Interviewer: The target is a helix-turn-helix DNA binding domain protein from Wizardvirus: MTAVKASDVMDLPEVATAVGWTIQSARVMYSRSRWNRDAGTPGRADLPPPLRTVSGRYPIWARADIEAWMTRRTKRSEHQPHE

The starting antibody Fv, numbered sequentially along each chain, is: VH: EVQLVESGGGLVQPGGSLRLSCAASGFLLYYQTTNWVRQAPGKGLEWVGEIRSKLKGSTTHYAESVKGRFTISRDDSKNSLYLQMNSLKTEDTAVYYCARDYLSLEGEPFVQMEPPPWGQGTTVTVSS VL: DIVMTQTPLSLSVTPGQPASISCKSSQSLLSSDGDTLLNWVLQKPGQSPQRLIYEVSNRASGVPDRFSGSGSGTDFTLKISRVEAEDVGVYYCMQSLKLRTFGQGTKLEIK

Predicted starting complex, target first:
Amino acid sequence: MTAVKASDVMDLPEVATAVGWTIQSARVMYSRSRWNRDAGTPGRADLPPPLRTVSGRYPIWARADIEAWMTRRTKRSEHQPHE
Amino acid sequence: EVQLVESGGGLVQPGGSLRLSCAASGFLLYYQTTNWVRQAPGKGLEWVGEIRSKLKGSTTHYAESVKGRFTISRDDSKNSLYLQMNSLKTEDTAVYYCARDYLSLEGEPFVQMEPPPWGQGTTVTVSS
Amino acid sequence: DIVMTQTPLSLSVTPGQPASISCKSSQSLLSSDGDTLLNWVLQKPGQSPQRLIYEVSNRASGVPDRFSGSGSGTDFTLKISRVEAEDVGVYYCMQSLKLRTFGQGTKLEIK
């Protein structure tokens, strides 16, 4: 089994920095996303499921999952005729 | 704290070149679309060009007035944006600002998206 | 290129009175996603520009609720319900549907 590299994963502070959220907003979003997922009613803006939770408390995501999620959320505000 | 800081402006002769820099802190340029905007003395704002986020392929686009003369690039290791200006004309005289796009994320009232304030700008004067 | 036209280009207002600025685009600013990509930017005297409104009517963080935006298609309006001394500056509309284009600006002054 190949060891998971630190560059392949993101924790919640890194996610917040990537999207430009305060850490407080990131915590609320994670809590809501987890709640919605547990209830079977995931919202459009919810964070994806984490790869795992370290020490039962600290979510860790695959970087690819966060990047896909950001792509889905970064709507067509960047519409360009030349792209 | 989220910041963008422009530098590299100065006095240059017509036909000359100059490179402007924009240093970002508190967020990653890699994941954001960023822009150059300029303002000639006593005039309005003019969009110069953009570099898109890595997730959108880091493509660049320019206003017709600068296409072929100006080049935007990004150095992700330094979290810095650059504007290389060649074949400068007197009409390129302006204060140059870098700015991050306001991300079009889904509107959640409790999520704070703090667009960075535009920096103070850097002044380019193209004069004989 | 999408041309953005603002009227008036200059506006002088008594403090406490409303102000209204019109912006007209040469093409519809409605995107294929159903979003209308019209923004308002304020530049106060001696300051860098700052965002006021995105997607027609959404106030940026920290913008007072006396500022409101409306419109659709090609016709847009920025309103200030009660102008205060701190509101002086130049107001720009800006489209972000096809690259970006600013209007000419509307200078707001206090009488």

How does it sit?

Designer: Heavy CDR-H3 lies against target W21, M29 and R73, with salt bridges to target R32 and R44. Heavy Y31 and L55 rest on target E67 and M70. These structures and binding effects are model predictions, and experiments might show something different.

Interviewer: Heavy Q112 hydrogen-bonds through its backbone to target S25. What does Q112R do?

Designer: It is predicted to weaken binding. No reliable pose emerges, so contacts cannot explain why.

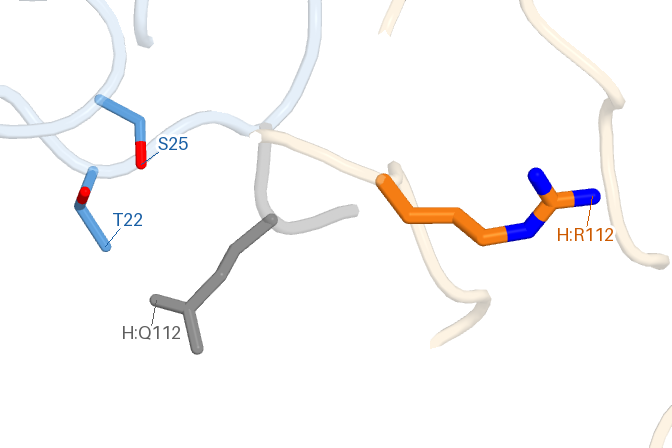
Heavy Q112R, with the old side chain gray, the new one orange, and target T22 and S25 blue. Dashes in these pictures mark polar contacts in a single prediction; the description keeps to bonds found in a majority of the models.

Interviewer: Heavy Y30 grazes target E67, and heavy K56 grazes target T74 and E78. What about Y30L with K56I?

Designer: Predicted affinity rises sharply, and both enter the baseline. Heavy L30 makes no lasting contact, while I56 packs against target T74, E78 and H79. Heavy K54 gains a salt bridge to target E67, and heavy Y102 meets target V19 and G20. Better packing may help, but neither substitution can take sole credit.

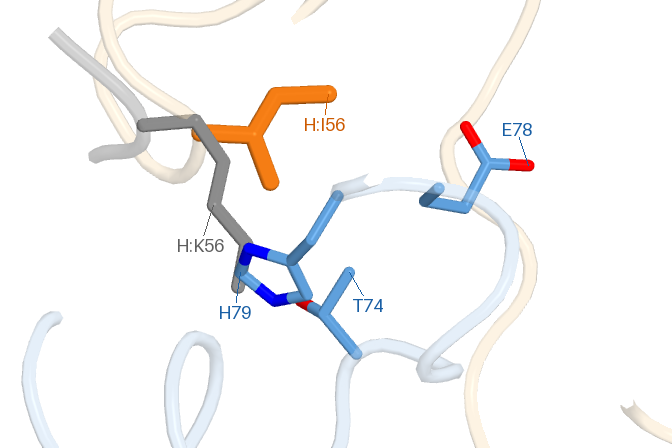
Heavy K56I with target T74, E78 and H79.

Interviewer: And heavy I56M, changing that contact with target T74, E78 and H79?

Designer: Predicted affinity falls. Methionine keeps only target E78, suggesting that branched isoleucine fits this patch better.

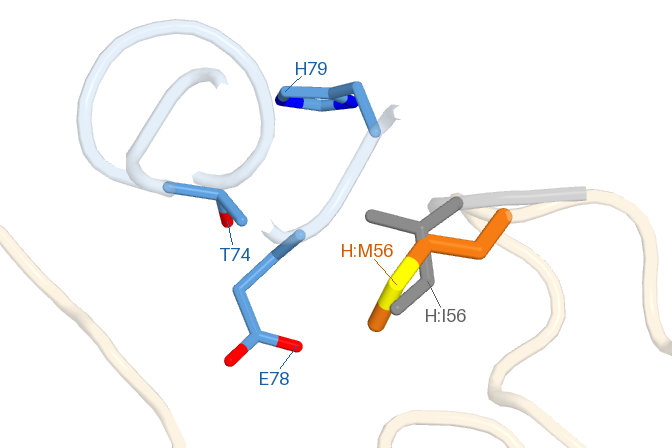
Heavy I56M with target T74, E78 and H79.

Interviewer: Heavy L103 brushes target T74 and E78. How does L103Q fare?

Designer: This step is predicted to weaken binding. Glutamine lies against target V19, while heavy Y102 loses target V19 and G20, and heavy S104 loses its backbone bond to target E78. The polar replacement may rearrange the loop.

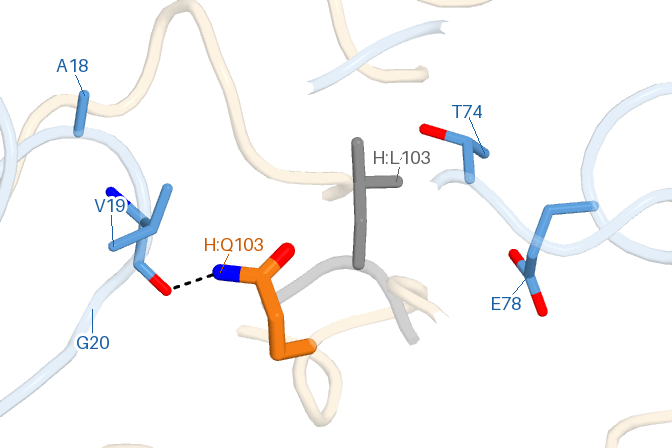
Heavy L103Q with target V19, G20, T74 and E78.

Interviewer: Heavy V111 sits against target W21, S25 and M29. What happens with V111Y?

Designer: Predicted affinity falls. Tyrosine loses target W21, and heavy Y102 and L105 leave target V19. The ring is probably too bulky here.

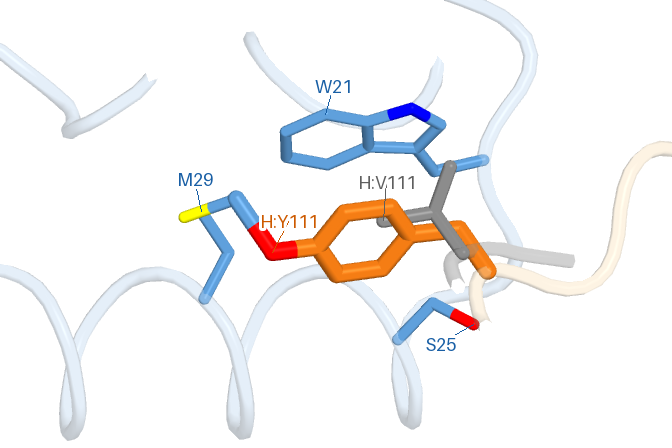
Heavy V111Y with target W21, S25 and M29.

Interviewer: Heavy E114 touches target T22 and shares a backbone bond with G20. Light D33 touches target K75 and hydrogen-bonds to R76 and S77. What of heavy E114L with light D33G?

Designer: Together they are predicted to weaken binding. Leucine keeps the backbone bond and covers target G20, W21 and T22, but glycine only skims target R76 and S77. Losing aspartate's hydrogen bonds is a plausible cause, though the pairing leaves that open.

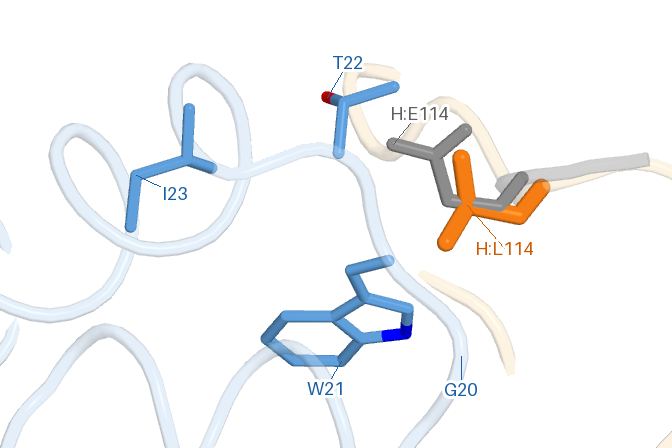
Heavy E114L with target G20, W21 and T22.

Interviewer: Heavy R52 hydrogen-bonds to the target backbone at E78 and Q80. And R52G?

Designer: Predicted affinity falls steeply, and the pose becomes uncertain. Glycine has no side chain to donate those bonds, so an anchor may be gone.

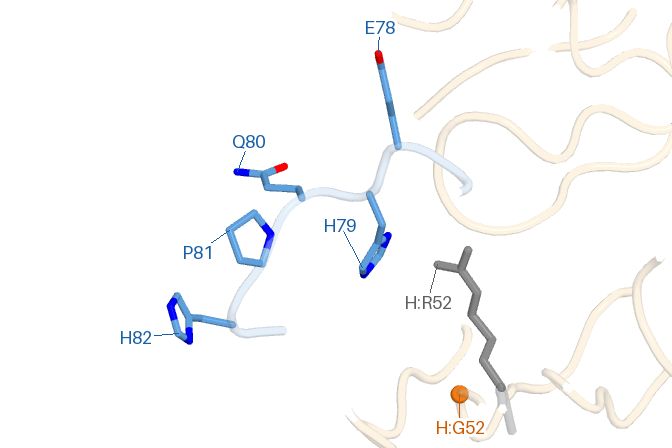
Heavy R52G with target E78, H79 and Q80.

Interviewer: What does light D33Y do, where aspartate holds target K75, R76 and S77?

Designer: It is predicted to weaken binding. Tyrosine rests against target R76 and S77 without the hydrogen bonds. A small carboxylate seems better suited to this basic stretch.

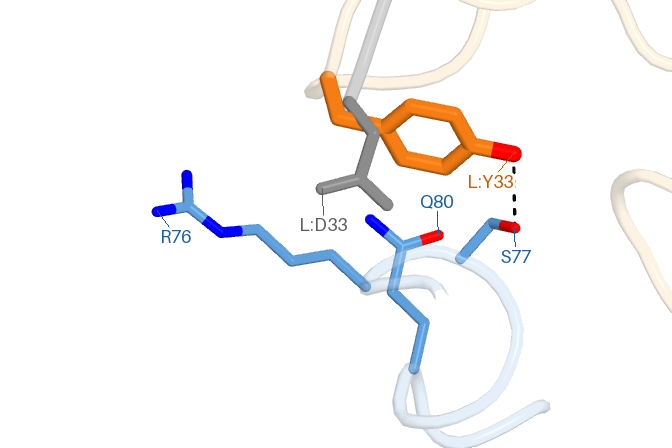
Light D33Y with target R76, S77 and Q80, the old binder overlaid on the new pose.

Interviewer: Heavy L55 contacts target E67 and M70. How about L55I?

Designer: Predicted affinity rises, making this the baseline. Isoleucine keeps both contacts and adds target T71, perhaps because branching nearer the backbone fits the helix surface.

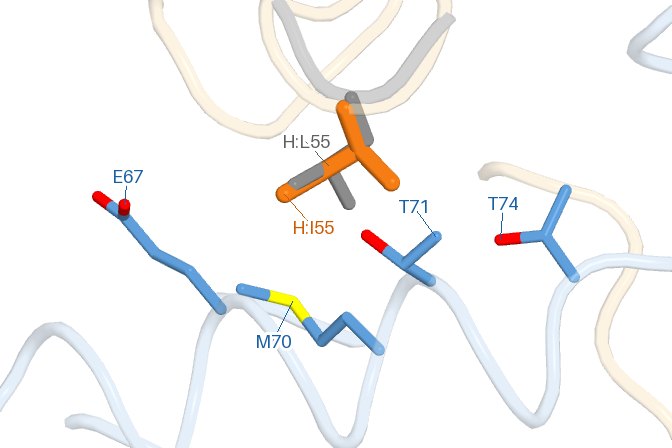
Heavy L55I with target E67, M70 and T71.

Interviewer: Heavy I56 now lies against target E78. What follows from I56R?

Designer: A large fall in predicted affinity. Arginine forms a salt bridge with target E78, but heavy R52 loses its own. The arginines may compete for the same partner.

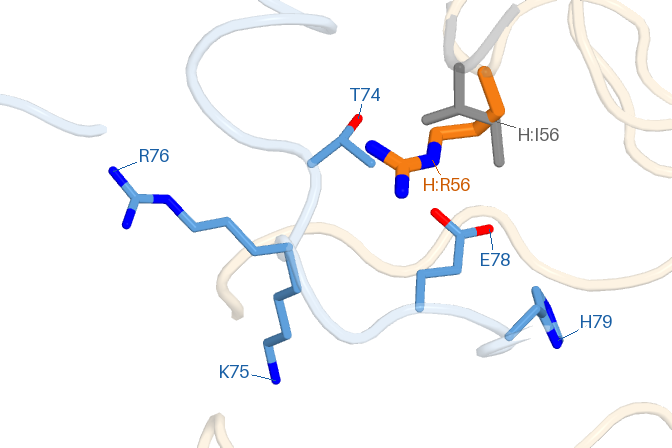
Heavy I56R with target T74, E78 and H79.

Interviewer: Heavy R52 pairs with target E78, while heavy E114 meets target G20 and T22. What about R52V with E114Y?

Designer: They are predicted to weaken binding greatly, with no dependable pose. That echoes heavy R52G, though the tyrosine may contribute too.

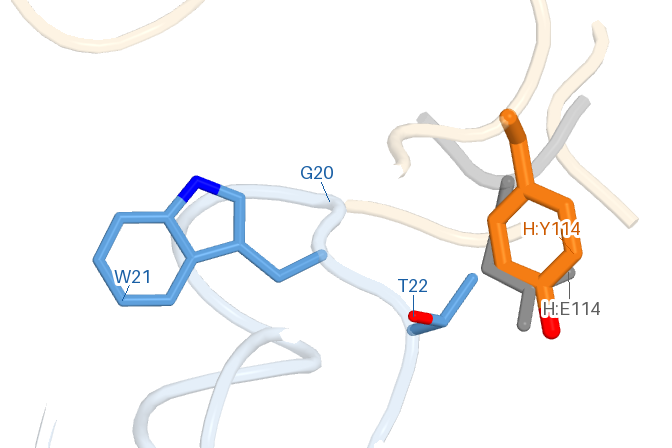
Heavy E114Y with target G20, W21 and T22.

Interviewer: Light A60 has no consistent target contact. What does A60F do?

Designer: It is predicted to strengthen binding and joins the baseline. Phenylalanine also stays off the target. Light E55 gains a salt bridge to target K75 while other contacts disappear, so the cause is unclear and presumably indirect.

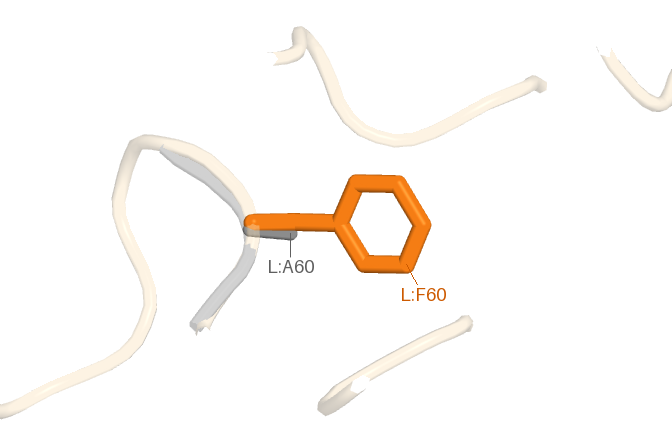
Light A60F, with no target residue near enough to draw.

Interviewer: Heavy L105 nestles against target V19, R73 and T74. And L105Y?

Designer: Predicted affinity is about level, so leucine stays. Tyrosine adds target M70, but heavy Y31 loses target A18 and heavy L103 loses target T74. Gains and losses may cancel.

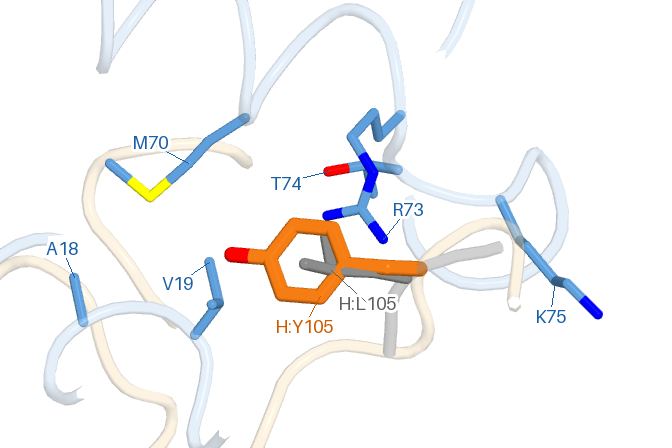
Heavy L105Y with target V19, M70, R73 and T74.

Interviewer: Light L97 only just reaches target H82. How does L97H compare?

Designer: Predicted binding hardly changes, and the baseline stands. Histidine makes no stable contact, suggesting that the original touch matters little.

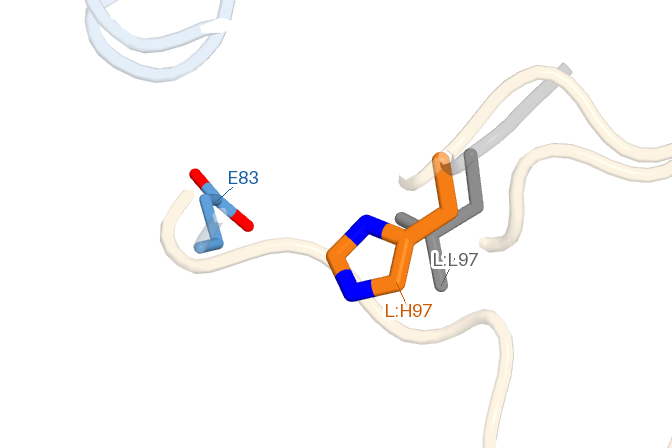
Light L97H with target E83.

Interviewer: Heavy S104 hydrogen-bonds to target K75 and E78. Heavy F110 contacts target S25, V28 and M29. What about S104A with F110L?

Designer: Predicted affinity holds roughly steady, and neither is kept. Alanine preserves the backbone bonds, so the hydroxyl looks dispensable. Leucine retains only target V28, but heavy V111 picks up target S25 and M29, possibly compensating.

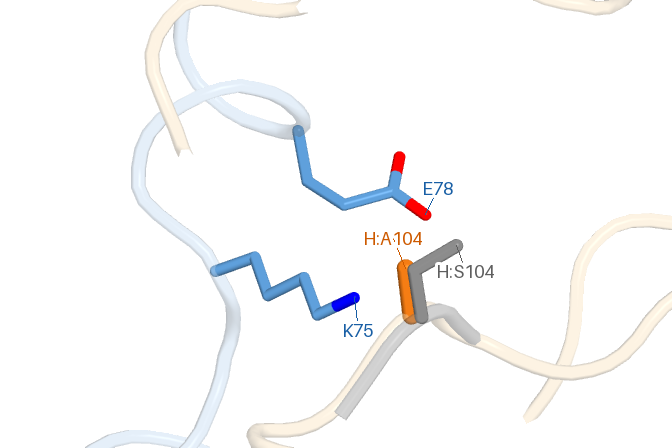
Heavy S104A with target K75 and E78.

Interviewer: Heavy I55 touches target E67, M70 and T71, and heavy Q112's backbone bonds to target T22 and S25. And I55L with Q112E?

Designer: There is little change in predicted affinity, so the baseline remains. Leucine gives up target T71, while glutamate keeps the backbone bonds. Given isoleucine's earlier advantage, glutamate might offset a loss, but this step cannot separate them.

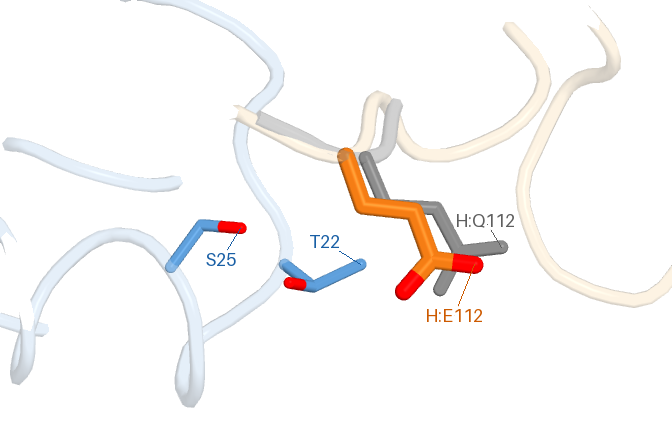
Heavy Q112E with target T22 and S25.

Interviewer: Heavy R52 and S104 both bond to target E78, the serine also to target K75. What do R52K and S104N give?

Designer: About the same predicted affinity, and neither carries forward. Lysine keeps the salt bridge without the bond to the target backbone, and asparagine preserves the main-chain bonds. Positive charge may be what matters at heavy 52.

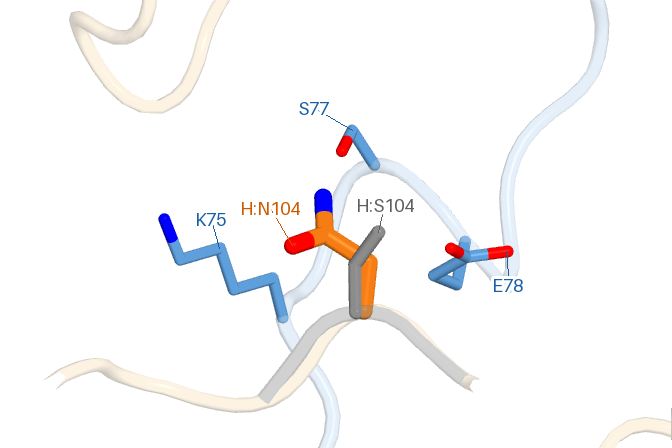
Heavy S104N with target K75, S77 and E78.

Interviewer: Which design comes out best overall?

Designer: The one with heavy Y30L, L55I and K56I plus light A60F. Its interface is confidently modelled, and its predicted affinity is far above the start's. Its sequence is: VH: EVQLVESGGGLVQPGGSLRLSCAASGFLLLYQTTNWVRQAPGKGLEWVGEIRSKIIGSTTHYAESVKGRFTISRDDSKNSLYLQMNSLKTEDTAVYYCARDYLSLEGEPFVQMEPPPWGQGTTVTVSS VL: DIVMTQTPLSLSVTPGQPASISCKSSQSLLSSDGDTLLNWVLQKPGQSPQRLIYEVSNRFSGVPDRFSGSGSGTDFTLKISRVEAEDVGVYYCMQSLKLRTFGQGTKLEIK

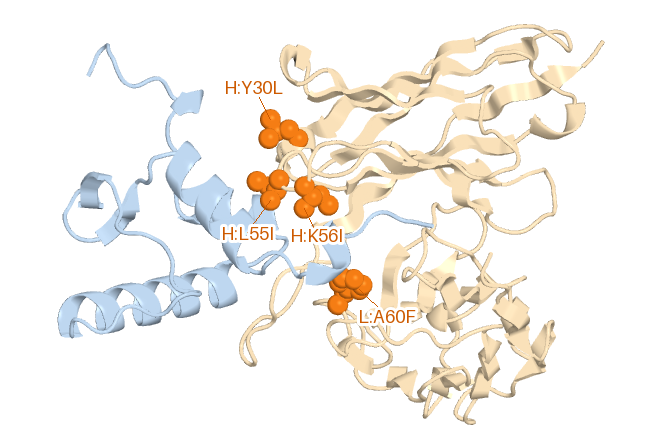
The final complex, with the target pale blue, the binder pale orange and side chains differing from the start as orange spheres.

Interviewer: What does this target want from a binder?

Designer: The predictions favor a positive side chain at heavy 52 for target E78, with isoleucines at heavy 55 and 56 along the target surface from E67 to E78. Heavy Y31 and K54 engage target E67. Acidic residues meet the basic patches: light D33 beside target K75 to S77, and heavy E106 and E108 at target R44, R32 and R73.

In CDR-H3 they favor aliphatic side chains at heavy 103 and 111, while heavy 104 and 112 bond largely through their backbones. Heavy 104, 105 and 110 and light 97 appear to allow some variation. Light F60 is favored without a clear contact explanation.

They disfavor stripping the charge from heavy 52, arginine at heavy 56 or 112, methionine at heavy 56, glutamine at heavy 103, and tyrosine at heavy 111 or light 33. A new contact, even a salt bridge, has to be weighed against what its neighbours lose.